Variants of a minibinder against Clos_1462

The target was the UPF0122 protein Clos_1462, from Eubacteriales.

Target sequence: MLQKTIEISVLYDYYNQLLTEKQSDIIDLYYNQDLSLGEIAEEFNISRQAVYDMLKRTEKLLYQYEEKLGFIELLKTKNQKISRILDRVIELENKLNLDSHEELQQKISEIKGELDHFLNT

Starting binder sequence: GPLTPEERDNAPSPKDYAYFDAYARFRETGAPLEELYDELRRIDAMEVDQPGEPALKKQQFARQTVVQLAPEYQAQVEAERAAQ

This is the structural model for those sequences.
Amino acid sequence: MLQKTIEISVLYDYYNQLLTEKQSDIIDLYYNQDLSLGEIAEEFNISRQAVYDMLKRTEKLLYQYEEKLGFIELLKTKNQKISRILDRVIELENKLNLDSHEELQQKISEIKGELDHFLNT
Amino acid sequence: GPLTPEERDNAPSPKDYAYFDAYARFRETGAPLEELYDELRRIDAMEVDQPGEPALKKQQFARQTVVQLAPEYQAQVEAERAAQ
Repeated sequence: MLQKTIEISVLYDYYNQLLTEKQSDIIDLYYNQDLSLGEIAEEFNISRQAVYDMLKRTEKLLYQYEEKLGFIELLKTKNQKISRILDRVIELENKLNLDSHEELQQKISEIKGELDHFLNT
Repeated sequence: GPLTPEERDNAPSPKDYAYFDAYARFRETGAPLEELYDELRRIDAMEVDQPGEPALKKQQFARQTVVQLAPEYQAQVEAERAAQ
């Protein structure tokens, strides 16, 4: 449940332009705003079953887009590479702290900050 | 339930799927970028039902997405080979 919720939210963030406005609204209300099927059904004046069917169809579309495009997978691979580089920078910073090279320590700290920013944006 | 008129107007067209399929094959086969670009141009020439403006925007988005992703994917694959 939680992992699926996170997966759909991420897919929605990248692929929502390929959805209709109603499909986008229903995914956002359910997965991002935590409305129940009944609450969404009331909002759109349709049956709970119709909301459920539209959610499942839209989820399938989002997974199909990722299967063909691999956008999320490409970003994950890039983030993993940046994370490995950050690990190397941290390791180097720790070694320099033992050797008291203050100017070089400052430069490495700046690189570390830039990598953290990329991973967190 | 059946699609609303809005849902039909905004659904991916055969061209959208063709662009996505071309990219999927590019990733799977490791074909050169130029071969992918040739395939995209062939899809551009496909005759489809007259799209409304929302459908045309989706086709443009689909094509632009493939053009943006392909060189990034190729660079990633090359970097992974260099690290082996």

Every structure and outcome described here was computationally predicted rather than measured.

The first trial, Asn10His, scored about level with the parent sequence, meaning the best design so far, at this point the starting binder. Asn10, in the binder's first helix, rested against target Thr20, and histidine did the same. Binder Glu7 gained a salt bridge to target Arg57 while binder Leu3 lost its contact with that arginine. The mutation was not kept.

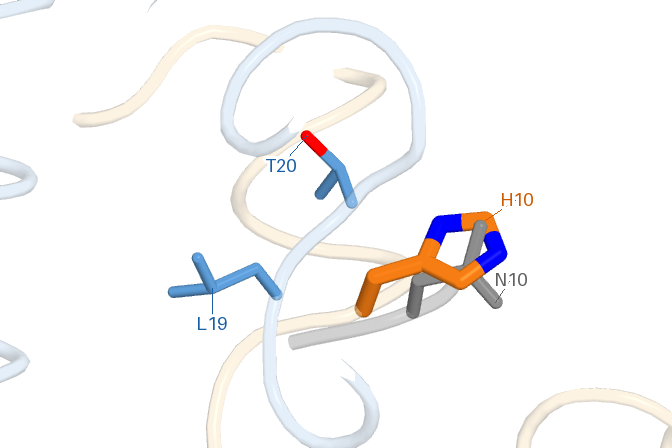
Asn10His beside target Leu19 and Thr20, with the old side chain in gray, the new one in orange and target residues in blue. Dashes in these pictures mark polar contacts in a single prediction; some don't hold up in repeat predictions, and the text doesn't count them.

Thr4Ser had no appreciable predicted effect. Neither threonine nor serine at this binder loop position held a steady contact with the target, so the missing methyl group probably had little to contribute. Binder Leu3 again came away from target Arg57, and the parent sequence stayed as it was.

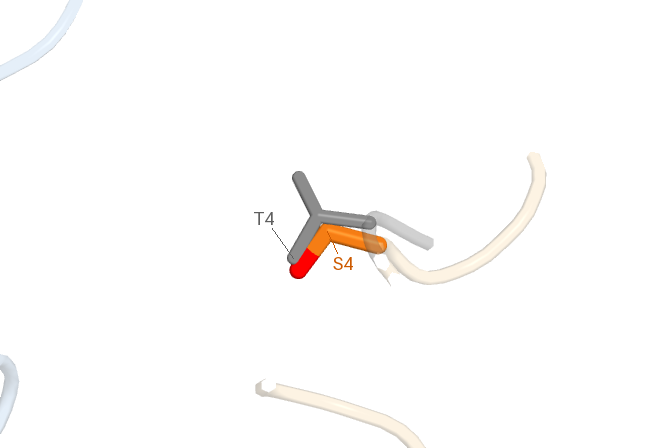
Thr4Ser, with the old binder superimposed on the new pose and no target residue near enough to draw.

Leu3Ser + Arg27Lys also scored alongside the parent sequence and was set aside. Serine gave up the loop's packing against target Arg57. In binder helix 2, Arg27 had hydrogen bonded to the backbone of target Glu67 and Lys68, whereas lysine reached the backbone of Lys68 and Leu69. Carbonyls at the end of a helix suit a positively charged donor, which may be why either side chain could serve.

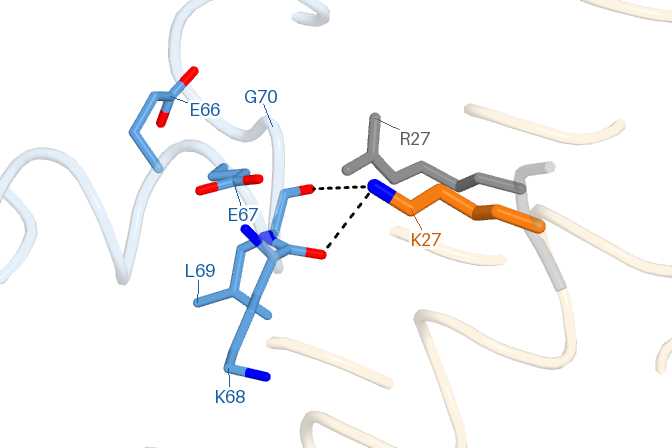
Arg27Lys next to the target stretch from Glu66 to Gly70.

For Leu69Met, the predicted effect was negative. Binder Leu69, in helix 4, had nestled against the target's own Leu69 and Phe71, but the methionine variant could not be placed with confidence. Both side chains are hydrophobic, so this patch may prefer leucine's compact, branched shape to a longer, more flexible chain. Leucine was retained.

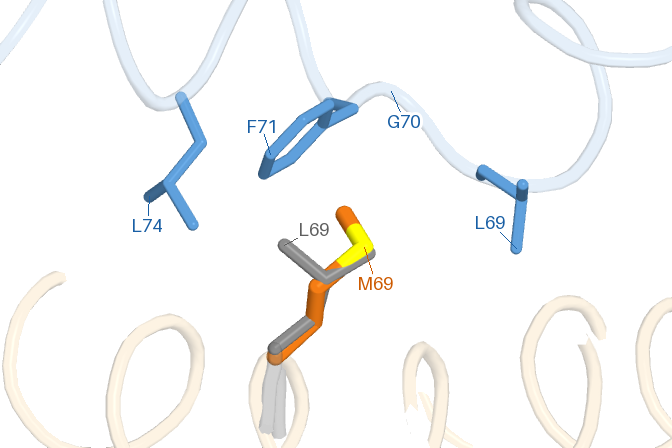
Binder Leu69Met with target Leu69, Gly70, Phe71 and Leu74.

Arg27Lys + Ala79Ile came out even with the parent sequence. This time Lys27 bonded only to the backbone of target Lys68. In helix 4, Ala79 had just grazed target Lys81, while the larger isoleucine packed against both Lys81 and His117. Binder Ala75 also met target Thr121, and binder Leu3 left target Arg57. The added packing brought no net advantage in this combination, and neither mutation was carried forward.

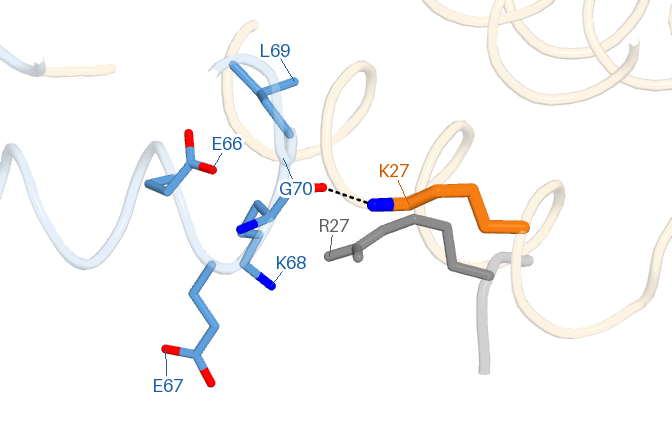
Arg27Lys with target Glu67, Lys68, Leu69 and their immediate neighbours.

The predicted effect of Glu72Asp was neutral. Glu72 in binder helix 4 formed a salt bridge with target Lys78, and aspartate preserved it despite being a methylene shorter. The pairing apparently tolerated either reach, and the parent sequence kept its glutamate.

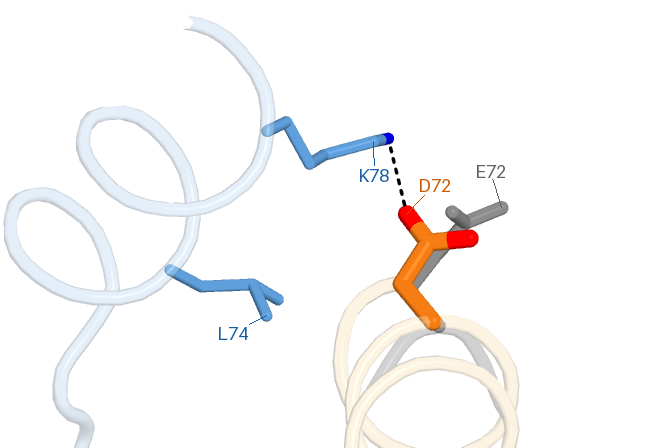
Glu72Asp near target Leu74 and Lys78.

Ala24Trp + Gln76Leu scored below the parent sequence and was dropped. Ala24 in helix 2 had lightly brushed target Lys68, and Gln76 in helix 4 had lain against target Leu74 and Thr77. The variant had no reliable binding geometry. Tryptophan may have been too bulky for the space around Ala24, or leucine may have suited the partly polar surroundings of Gln76 poorly, but the two effects could not be separated.

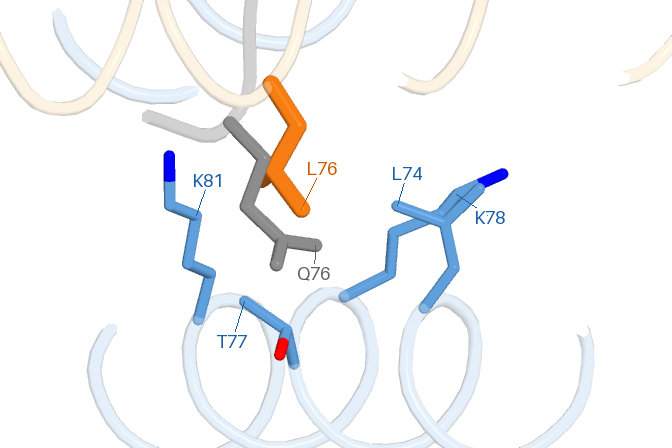
Gln76Leu among target Leu74, Thr77, Lys78 and Lys81.

With Tyr73Leu, the design scored much as before. The helix 4 tyrosine had made only glancing contact with target Leu74, whereas leucine packed against it, and binder Arg27 picked up contact with target Leu69. Pairing leucines is chemically reasonable, but it gave no predicted benefit here, so Tyr73 stayed.

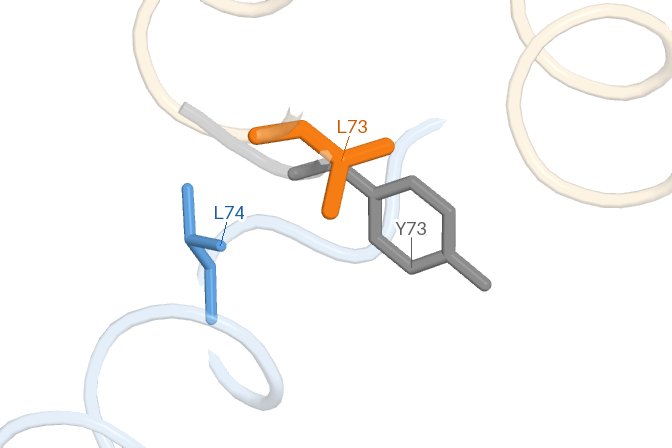
Tyr73Leu beside target Leu74.

Thr65Leu scored above the parent sequence. Thr65 in helix 4 had scarcely reached target Leu69, while leucine settled against target Tyr15. Replacing a short, polar side chain with a longer hydrocarbon plausibly covered more of this aromatic, hydrophobic surface, and leucine is also the better helix former. This variant became the parent sequence.

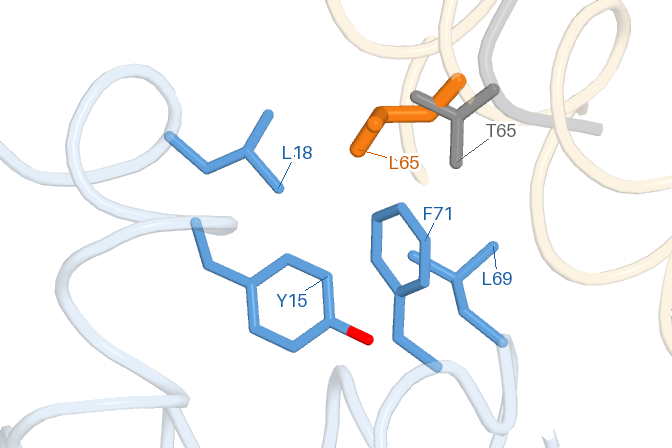
Thr65Leu with target Tyr15, Leu18, Leu69 and Phe71.

On that background, Asp16Leu made little predicted difference. Asp16 in helix 2 had no persistent partner on the target, and leucine only skimmed target Leu18. The position seemed too peripheral for a leucine to bury much surface, and the mutation was not adopted.

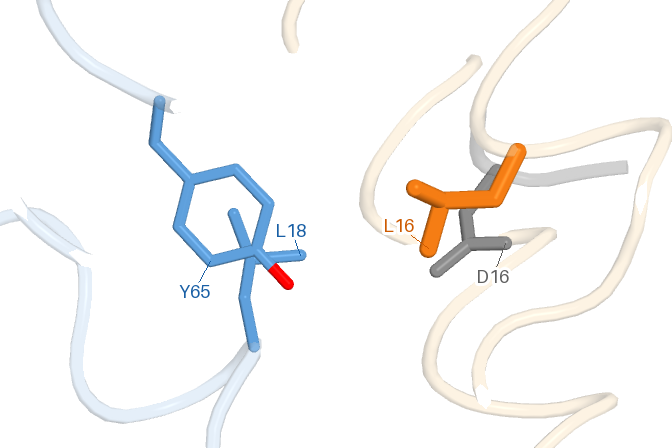
Asp16Leu near target Leu18 and Tyr65.

Phe61Tyr + Val66Ala, both in helix 4, had a negative predicted effect. Tyrosine preserved the packing of Phe61 against target Gln17 and Leu18 and added a hydrogen bond to the backbone of target Tyr14. Alanine lost the slight contact that Val66 had made with target Leu69. The new bond may not have repaid the cost of taking a hydroxyl out of water, or the smaller alanine may have loosened the local packing. Neither mutation was tested alone, and neither was kept.

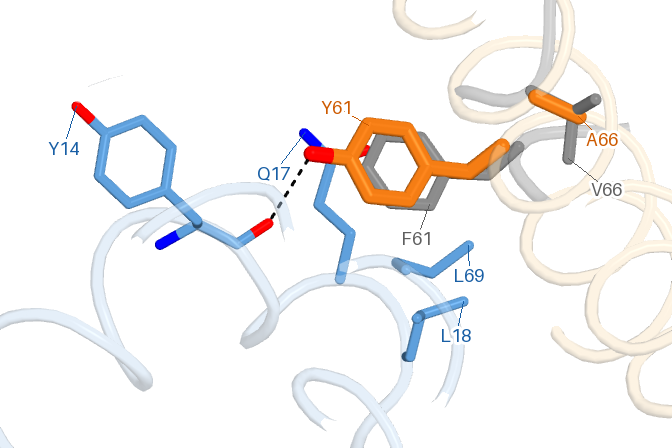
Phe61Tyr + Val66Ala with target Tyr14, Gln17, Leu18 and Leu69.

Phe20Asp scored far below the parent sequence. From helix 2, Phe20 had sat among target Leu18, Tyr65, Lys68 and Leu69, and with aspartate there the binder had no dependable placement. That site is largely hydrocarbon, including the stem of the lysine. A short carboxylate would probably both forfeit the packing and be costly to bury, even with a positive charge nearby. The mutation was discarded.

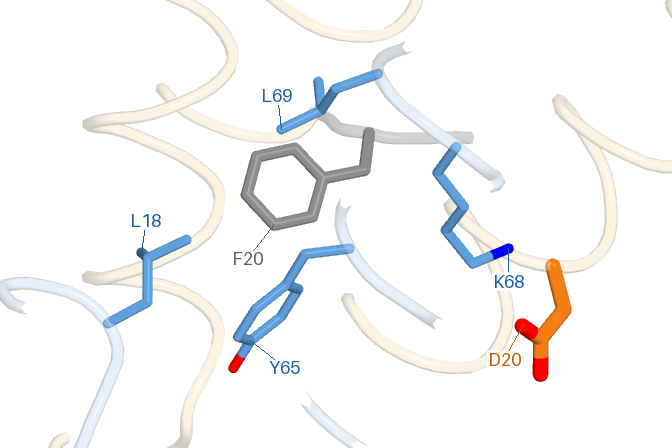
Phe20Asp, with the variant superimposed on the earlier pose beside target Leu18, Tyr65, Lys68 and Leu69.

The predicted effect of Phe20Lys + Glu80Gln was strongly negative, and the parent sequence stood. Besides removing the ring at position 20, this pair neutralized Glu80 in helix 4, which had packed against target Lys81 and formed a salt bridge with it. The resulting complex was too uncertain to assign contacts. Taken with Phe20Asp, the result suggested that position 20 tolerated neither charge, although the change at Glu80 could have contributed.

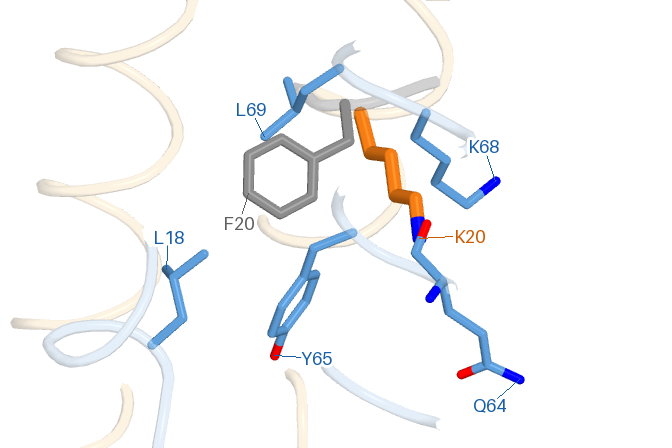
Phe20Lys, overlaid on the earlier pose with target Leu18, Gln64, Tyr65, Lys68 and Leu69.

Arg27Tyr + Tyr73Gly scored far below the parent sequence as well and was rejected. In the parent sequence, Arg27 bonded to the backbone of target Glu67 and Lys68 and formed a salt bridge with target Glu73, while binder Tyr73 lay at the fringe of target Leu74. No trustworthy arrangement emerged for the variant. Tyrosine cannot reproduce arginine's charge or its multiple hydrogen bond donors, and glycine tends to destabilize a helix, so either mutation could have been responsible.

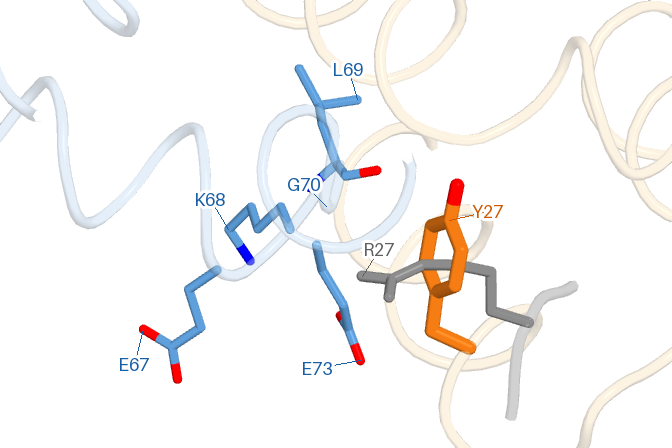
Arg27Tyr, overlaid on the earlier pose with target Glu67 through Gly70 and Glu73.

Ala79Leu left the prediction essentially unchanged and was not retained. Like alanine, leucine made only marginal contact with target Lys81. Along with the earlier trial containing isoleucine, this suggested little to gain from hydrophobic bulk at this end of helix 4.

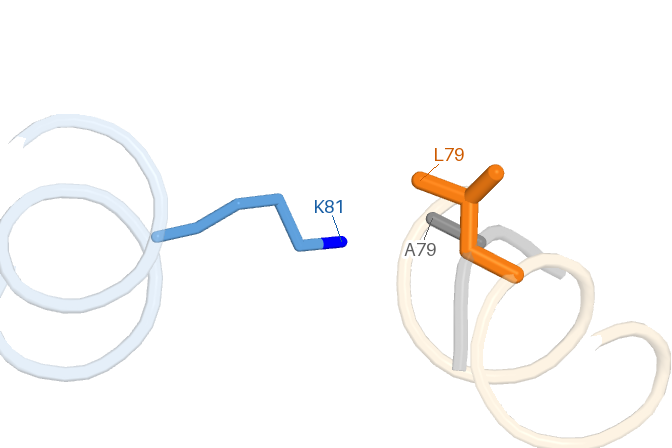
Ala79Leu beside target Lys81.

For Lys58Asp, the predicted effect was positive. Lys58 in helix 4, which had bonded to the backbone of target Leu19 in the starting design, leaned on target Leu18 in the parent sequence. Aspartate only brushed target Gln17, but contacts shifted elsewhere. Binder Asn10 gained a hydrogen bond to the backbone of target Leu19, binder Ala24 packed against target Lys68, and binder Leu56 met target Leu18, while binder Leu65 lost target Tyr15. The aspartate's own contacts did not explain the gain, which may have come from a reseating of the binder. Asp58 joined Leu65 in the parent sequence.

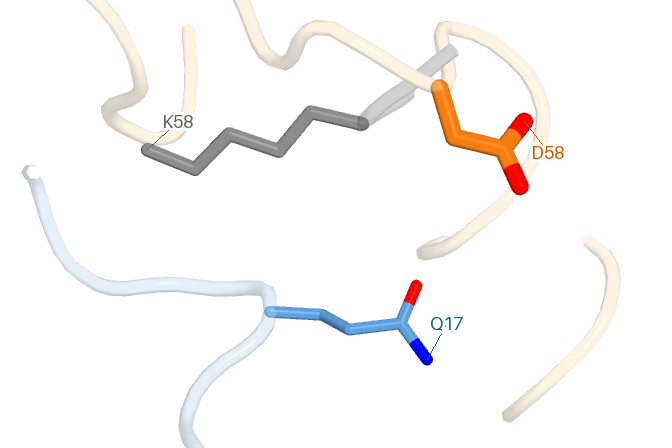
Lys58Asp near target Gln17, with the old binder superimposed on the new pose.

Phe20Val + Asp58Arg scored above that parent sequence, and both mutations were kept. Phe20 had been contacting target Leu18, Tyr65 and Leu69, and the smaller valine contacted Tyr65, Lys68 and Leu69. Where Asp58 had hardly reached target Gln17, arginine lay along target Leu18, Leu19 and Thr20. Binder Asn10 lost its hydrogen bond, and binder Pro12 and Tyr17 came off target Tyr65. Valine, unlike aspartate or lysine, kept position 20 nonpolar, and the long arginine may have compensated by covering Leu18, but neither mutation could be credited alone.

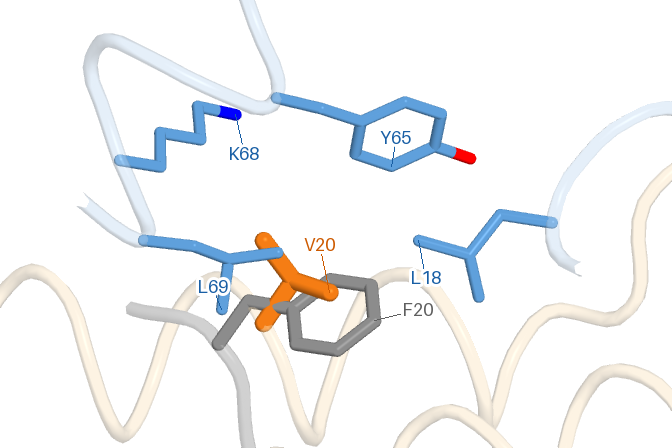
Phe20Val among target Leu18, Tyr65, Lys68 and Leu69.

This variant was the best overall. It carried Phe20Val + Lys58Arg + Thr65Leu relative to the starting binder, scored far above it, and had a confidently predicted interface.

Final binder sequence: GPLTPEERDNAPSPKDYAYVDAYARFRETGAPLEELYDELRRIDAMEVDQPGEPALKRQQFARQLVVQLAPEYQAQVEAERAAQ

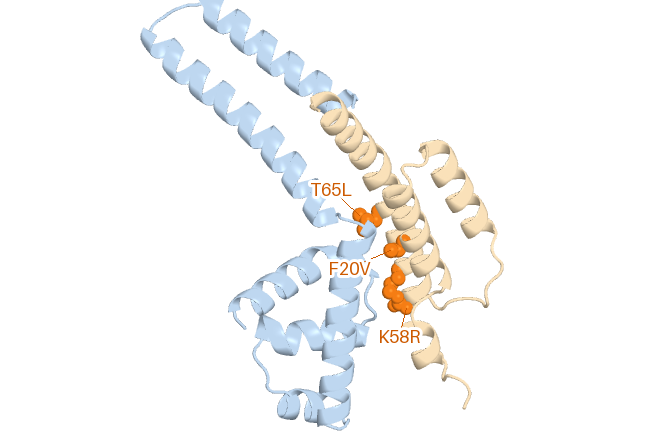
The final complex, with the target in pale blue, the binder in pale orange and the side chains that differ from the start as orange spheres.

The predictions favored a binder whose helices 2 and 4 covered the hydrophobic surface around target Leu18, Tyr65, Leu69 and Phe71. On helix 2, that meant a nonpolar residue at position 20, valine in the best design, supported by Tyr23 against target Leu69 and a small Ala24 against target Lys68. On helix 4, it meant Phe61 against target Gln17 and Leu18, with leucines at 65 and 69, both of which finished against target Phe71. Position 58 followed no simple charge rule, since aspartate scored above lysine and arginine did best in company with Val20.

Around that core, the favored designs placed polar side chains. Binder Asp21 paired with target Lys68, an acid of either length at binder position 72 paired with target Lys78, and binder Gln76 lay against target Leu74 and Thr77. Arginine or lysine at binder position 27 donated hydrogen bonds to the target backbone around Lys68.

The predictions argued against charge at binder position 20 and methionine at 69. Less certainly, because the mutations came in pairs, they also disfavored Ala24Trp + Gln76Leu, Phe61Tyr + Val66Ala and Arg27Tyr + Tyr73Gly. Leucine at the outlying positions 16, 73 and 79 earned nothing, whereas at position 65, beside the target's hydrophobic patch, it improved predicted binding.